Researcher: Which surface of the target does this nanobody cover? The target is a gamma-glutamylcyclotransferase AIG2-like domain-containing protein from Flavobacteriaceae.

Target sequence: MPTASNYLFVYGTLMQDFKNEMSQFLASHSQFIAHGYFTGKLYEVDGFPGAIPSDDEHEKVYGSVFKLHDINKVFEVLDAYEGIDKTSSEPDLYNRVLVDVSLDNKESLSCWVYIYNFPVDTLKRIPSGNYKSSI

Starting nanobody: QVQLVESGGGMVQPGGSLRLSCAASGFTFSHHHMSWVRRAPGKGPEWVSVINHKSTFISYADSVEGRFTISRDNAKNTLYLQMNSLKPEDTALYYCARGSPGFGIEGLSYWGQGTQVTVSS

Here is the predicted structure of the unmutated complex.
């Protein structure tokens, strides 16, 4: 099982067009590669998305793949931002895991993804697998 | 229904201080990033600061770092911005916003009505 990757898969609003110091940091440390999907289920979590892996190949979560530069420093920032705290016994909203992403050119890449970590039983499923933020 | 209501703005002399508050309702406040965004006269929106749901990640625009302090009280569903050493260029309508612009999974989704801060002698 791969334990490292320079790729991040985004199914949320990571690259919104709003200029600030944080988005400039991420833009300077990443390059858009392609669109793709992984095998999973997408849910609406009160104004933001949550995805979980699936064993059903017909279930897809669509998003974008970015190549990261200096990934240890970038994930130190992103994990902190997403509230991942390995020193706490409290569950985090997301865990960062590797998944296989199928690209539009039919190639596969192992990518990091933030997977939702709380129960989805009461959440609204997004069957299309495509998340769009409200305008 | 999501509501964000800002308060605490006003007129202040340069070098003064103000504390802004934002009362949140209609969503699980403790699960969301919260931001302050400002709009100066004749200009577009400028992100000011962000705080994650646990207060373990905080970031500021370069223009306010060292002078402004963002905080939150999840038990009271309230976001705060302490503004010290205010300058005329801080004059703006200040918005409380849910989420964060252009960073992370959670993007900006809701804005309050804003509270006016005016810094002039």
């Amino acid at each position: 099982m791969p334990t490292a990757s320079n790729y991040l898969f985004v199914y949320g609003t990571l690259m919104q067009d709003f200029k600030n110091e944080m988005s400039q940091f991420l833009a300077s440390h990443s390059q858009f590669i392609a669109h793709g999907y992984f095998t999973g289920k997408l849910y609406e979590v009160d104004g933001f998305p949550g995805a979980i892996p699936s064993d059903d190949e017909h279930e897809k979560v669509y998003g974008s793949v970015f190549k990261l530069h200096d990934i240890n420093k970038v994930f130190e920032v992103l994990d902190a931002y997403e509230g991942i705290d390995k020193t706490s016994s409290e569950p985090d909203l997301y865990n960062r895991v590797l998944v296989d992403v199928s690209l539009d050119n039919k190639e596969s890449l192992s990518c990091w993804v933030y997977i939702y970590n709380f129960p989805v039983d009461t959440l609204k499923r997004i069957p299309s697998g495509n998340y769009k933020s409200s305008i | 229904q999501v509501q964000l209501v800002e308060s605490g703005g006003g007129m202040v002399q340069p070098g003064g201080s103000l504390r802004l508050s934002c009362a949140a309702s209609g969503f699980t406040f403790s699960h969301h990033h919260m931001s302050w965004v400002r709009r100066a006269p004749g200009k577009g929106p400028e992100w000011v600061s962000v705080i994650n749901h646990k207060s373990t990640f905080i970031s500021y625009a370069d223009s306010v770092e060292g002078r402004f302090t963002i905080s939150r009280d999840n038990a009271k569903n309230t976001l705060y911005l302490q503004m010290n050493s205010l300058k005329p260029e801080d004059t703006a309508l200040y918005y409380c916003a849910r989420g964060s612009p252009g960073f992370g999974i959670e993007g900006l989704s809701y804005w309050g009505q804003g509270t006016q801060v005016t810094v002039s002698s």

Modeller: It covers a patch made mostly of helices and loops, where aromatic and other hydrophobic side chains lie among acidic ones. All structures and outcomes here are computed, not measured, so real binding may differ. Numbering runs sequentially along each chain, without an antibody scheme. Each design is compared with the parent, the best design so far.

Researcher: What does V50A do in the binder's CDR2?

Modeller: It comes out behind in the prediction. V50 rests against target M22, and with alanine the binder cannot be placed reliably. The smaller side chain probably gives up useful hydrophobic contact.

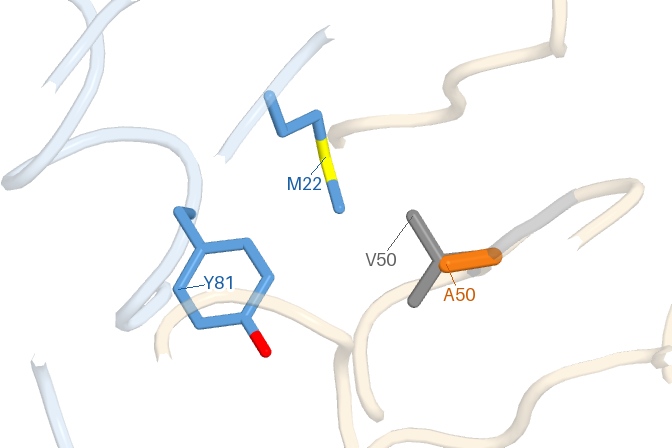
V50A, overlaid on the parent's pose, with the old side chain gray, the new one orange, and target M22 and Y81 blue. The close-ups each come from a single predicted structure, whose polar contacts are dashed; the text follows the consensus of the predictions, so the two can differ.

Researcher: And F57M, in the same loop?

Modeller: Predicted affinity decreases. F57 lies against target M22, A80 and Y81, while the methionine design has an uncertain pose. A flexible chain may be a poor substitute for a flat ring.

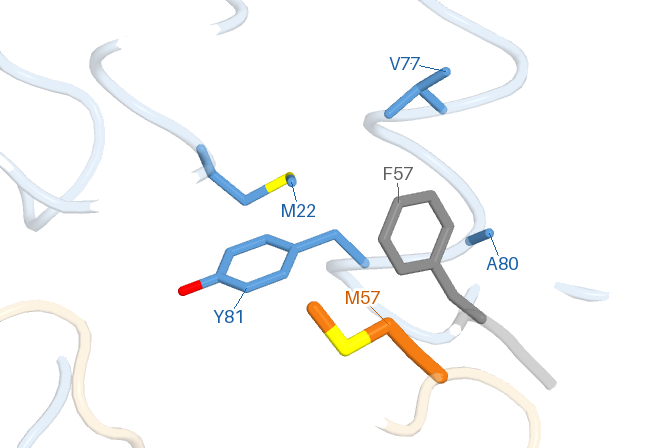
F57M beside target M22, V77, A80 and Y81.

Researcher: What about F103N in CDR3?

Modeller: It is predicted to be harmless, and the parent stays. F103 contacts target M22, L26, L78 and Y81, and its backbone hydrogen-bonds to Y81. The asparagine design has no dependable pose, so the contacts don't explain the tie.

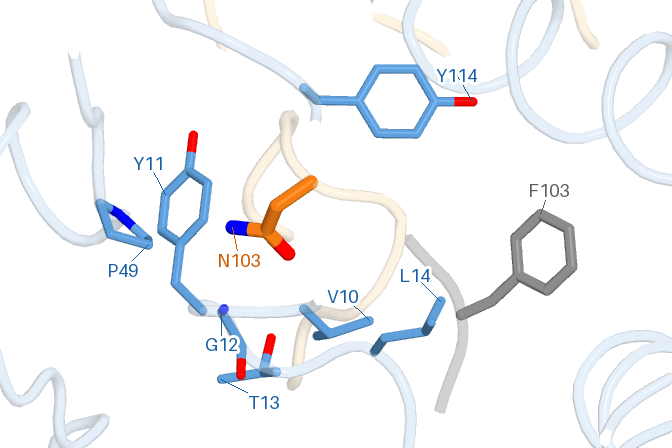
F103N, overlaid on the parent's pose, with target V10, T13, L14, P49 and Y114.

Researcher: How does G104F fare next door?

Modeller: It comes out level in the prediction and is not kept. Glycine only grazes the target, whereas phenylalanine meets target L8, V10 and L26 and forms a backbone hydrogen bond with T13. The pose shifts, and binder R98 loses its bond to the backbone of target D46, so gains and losses may cancel.

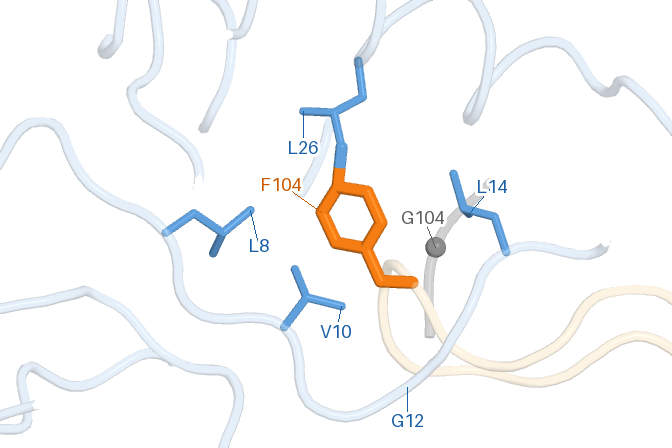
G104F, with the parent overlaid on the new pose, near target L8, V10 and L26.

Researcher: Back in CDR2, what does F57W do?

Modeller: This design is more likely to bind, by the model, and becomes the parent. Tryptophan keeps the contacts with target M22 and Y81 but leaves A80. In a shifted pose, binder T56 hydrogen-bonds to the backbone of target A80 and binder H31 reaches target F118, though binder H33 loses a hydrogen bond and some framework contacts go. The benefit may lie in the new seating as much as in the larger ring.

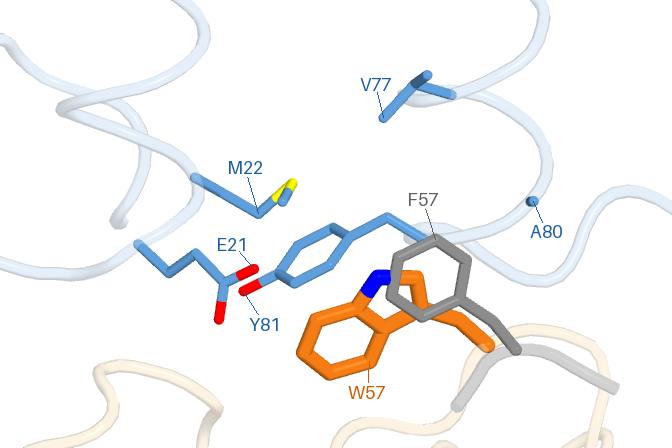
F57W among target E21, M22, V77, A80 and Y81.

Researcher: And S100E in CDR3?

Modeller: Predicted affinity increases, and the swap is carried forward. In this parent, serine only brushes target G47. Glutamate lies against target Y81 and hydrogen-bonds to it, suggesting that its extra reach matters. The pose shifts again, restoring the bond from binder R98 to the backbone of target D46.

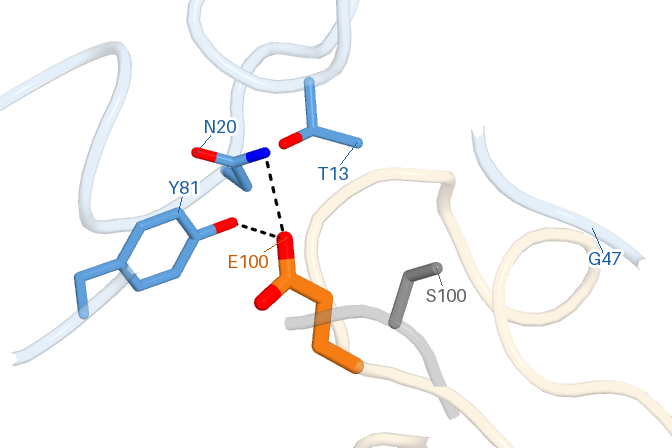
S100E with target T13, N20, G47 and Y81.

Researcher: What happens with H32Y in CDR1?

Modeller: The calculation strongly disfavors it. H32 sits against target D46 and F48 and hydrogen-bonds to D46, but with tyrosine no reliable pose emerges. The longer side chain probably cannot reproduce that close polar fit.

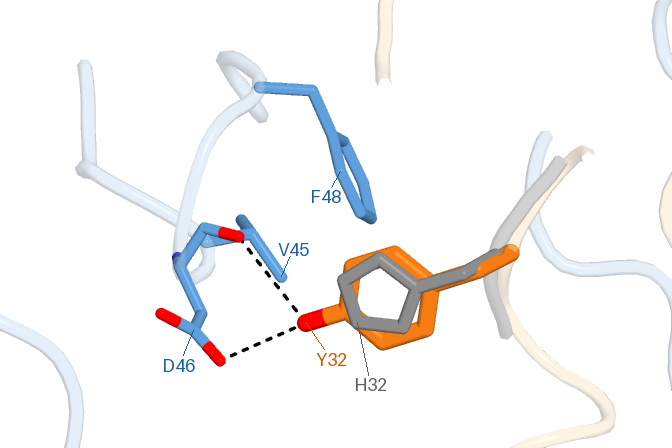
H32Y beside target V45, D46 and F48.

Researcher: And its neighbor, H31F?

Modeller: That comes out ahead in the prediction and joins the parent. Histidine touches target L93 and F118, and phenylalanine adds V45 and F48. A nonpolar ring seems to suit this hydrophobic cluster, even though binder R98 loses its bond to the target backbone.

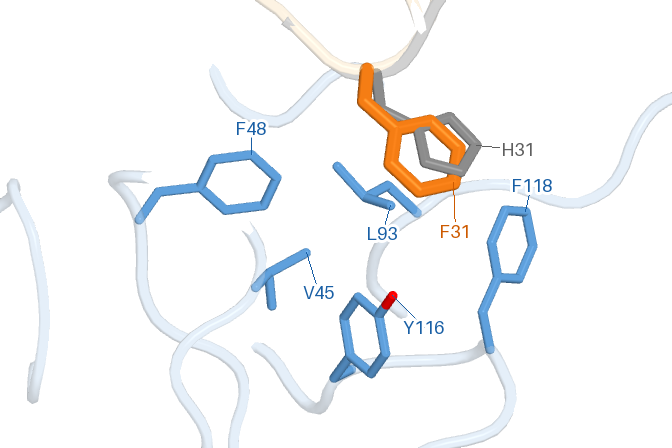
H31F among target V45, F48, L93, Y116 and F118.

Researcher: What does F103N do on this parent?

Modeller: Here it is predicted to be very harmful. Phenylalanine only skims target K19, and asparagine only skims T13, so direct contacts don't explain the size of the drop. The pose moves, with binder E100 leaving target N20 and binder H53 settling against target E82. A swap tolerated in one parent can be costly in another.

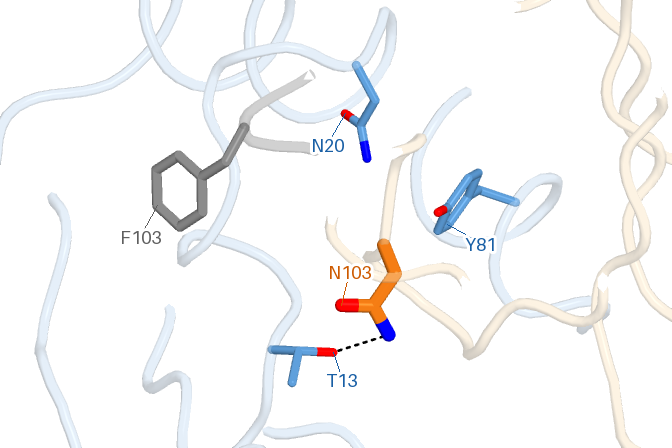
F103N, with the parent overlaid on the new pose, near target T13, N20 and Y81.

Researcher: How about S59Y in CDR2?

Modeller: The design is less likely to bind, by the model. Serine hydrogen-bonds to target E21, while tyrosine finds no lasting partner. Binder W57 also loses target E21, and binder E100 loses target N20. The ring may carry the hydroxyl too far out to make serine's bond.

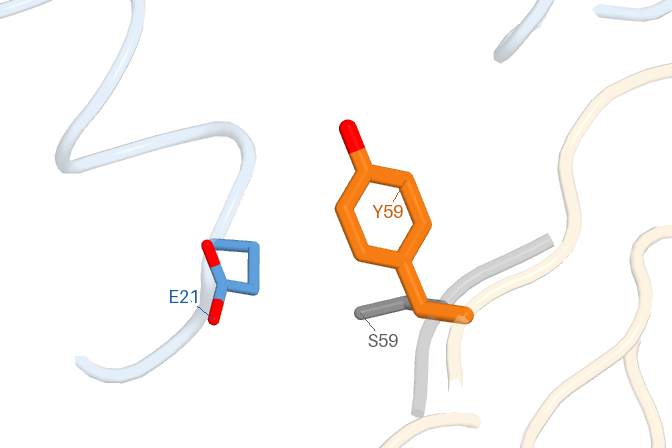
S59Y beside target E21.

Researcher: And W57V?

Modeller: Predicted affinity decreases sharply. Tryptophan spans target E21, M22 and Y81, whereas valine reaches only A80, and the bond between binder S59 and target E21 disappears. A short, branched side chain apparently cannot cover this surface.

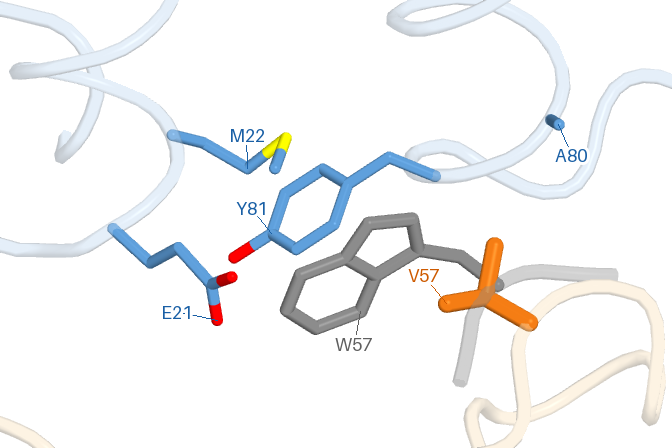
W57V with target E21, M22, A80 and Y81.

Researcher: What does F27Y change in CDR1?

Modeller: Predicted affinity is about the same, so the parent stays. Either ring makes only glancing contact with target D46, which probably leaves the added hydroxyl little to do.

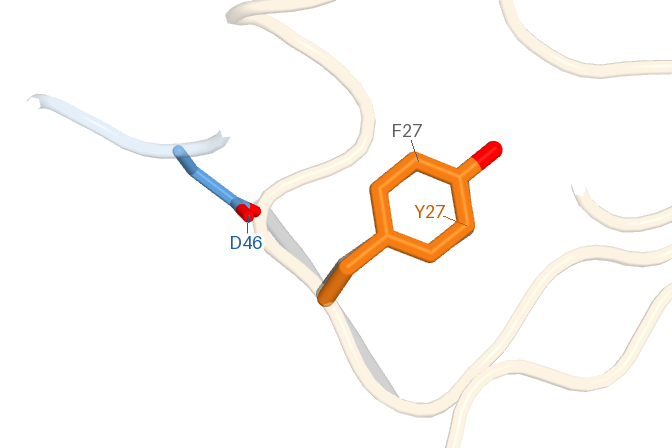
F27Y near target D46.

Researcher: And H33F, also in CDR1?

Modeller: The calculation favors it, making this the new parent. Both rings lie against target Y81, so the contacts alone don't explain the gain. Phenylalanine may simply fit the tyrosine ring better.

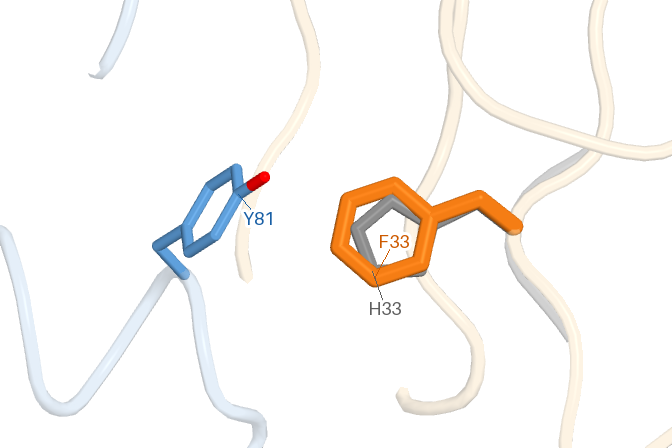
H33F beside target Y81.

Researcher: What about F31T?

Modeller: It is predicted to be harmless but is not carried forward. Threonine keeps target L93 and gives up V45, F48 and F118, while binder H32 moves its hydrogen bond to the backbone of target D46. Broad coverage of that cluster therefore seems dispensable in this parent.

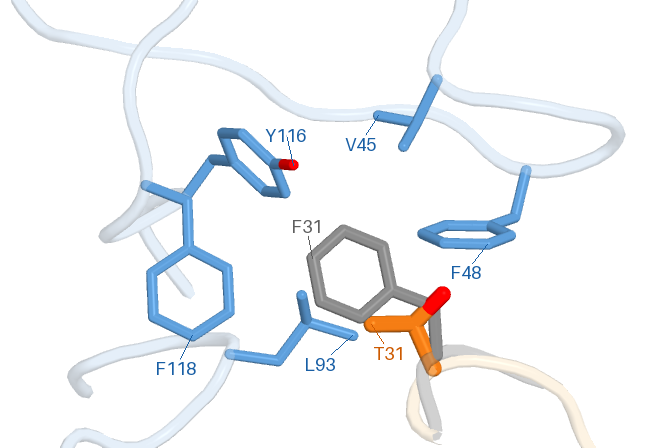
F31T among target V45, F48, L93, Y116 and F118.

Researcher: How does F33K compare?

Modeller: It ties in the prediction, and F33 stays. Lysine also rests against target Y81, perhaps using its hydrocarbon stem in place of a ring. Binder E100 gains a hydrogen bond to target N20 while binder H53 loses one to the backbone of target E82, possibly an even trade.

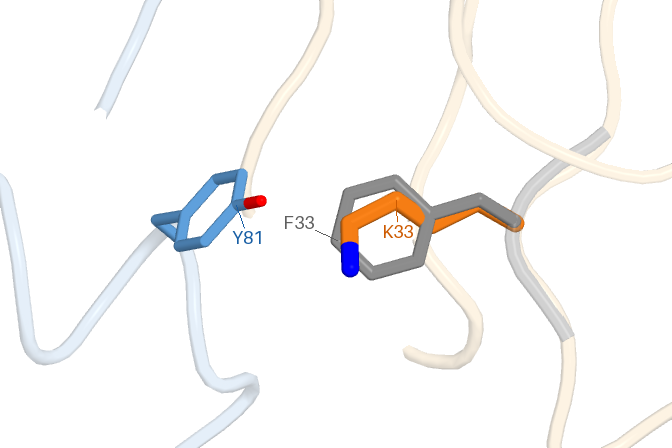
F33K beside target Y81.

Researcher: And W57F?

Modeller: The calculation has no clear preference, so W57 remains. Phenylalanine loses target E21 but holds M22 and Y81. Tryptophan's earlier advantage appears to depend on the rest of the binder.

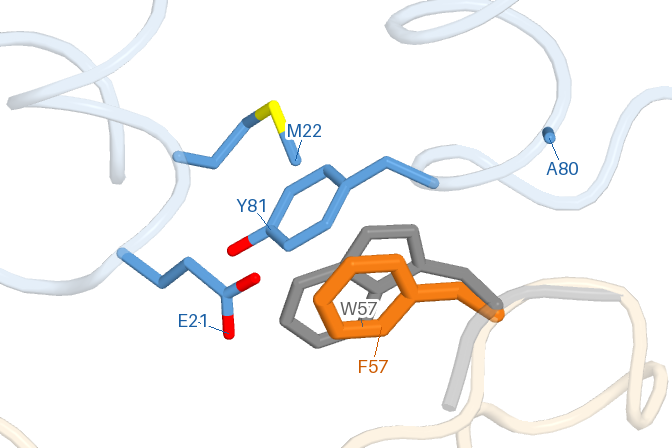
W57F with target E21, M22, A80 and Y81.

Researcher: Which design is best overall?

Modeller: The one carrying H31F, H33F, F57W and S100E. It comes out far ahead of the start in the prediction, with a confidently modelled interface.

Its sequence: QVQLVESGGGMVQPGGSLRLSCAASGFTFSFHFMSWVRRAPGKGPEWVSVINHKSTWISYADSVEGRFTISRDNAKNTLYLQMNSLKPEDTALYYCARGEPGFGIEGLSYWGQGTQVTVSS

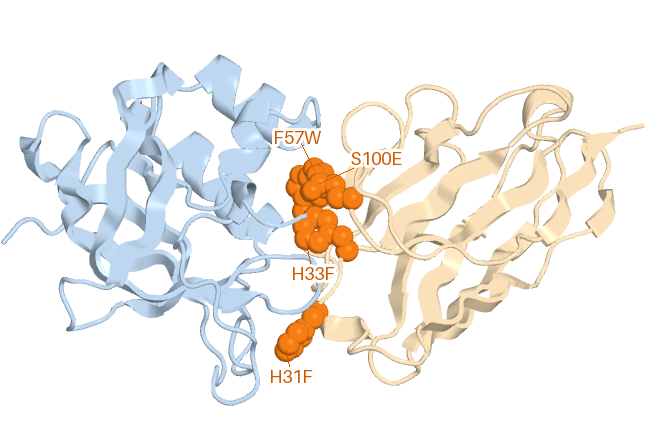
The final complex, with the target pale blue, the binder pale orange, and the side chains changed by H31F, H33F, F57W and S100E as orange spheres.

Researcher: So what does this target want from a binder?

Modeller: The predictions favor surrounding target Y81. On the binder, that means an aromatic ring at 57 that also covers target M22, a hydrogen-bonding glutamate at 100, and phenylalanine or lysine at 33. Near target L93, binder position 31 does better with phenylalanine than histidine, though threonine also serves in the best design.

Polar contacts frame this center. Binder H32 and R98 engage target D46, binder S59 bonds to target E21, and binder K54 forms a salt bridge with target D92. Binder N52, H53, K54 and T56 bond to the target backbone from A80 to G83, although no swap tests them.

The predictions favor keeping the binder's V50, H32, S59 and F103, the last despite its modest contact. They disfavor methionine or valine at 57, alanine at 50, tyrosine at 32 or 59 and, once F31, W57 and E100 are present, asparagine at 103.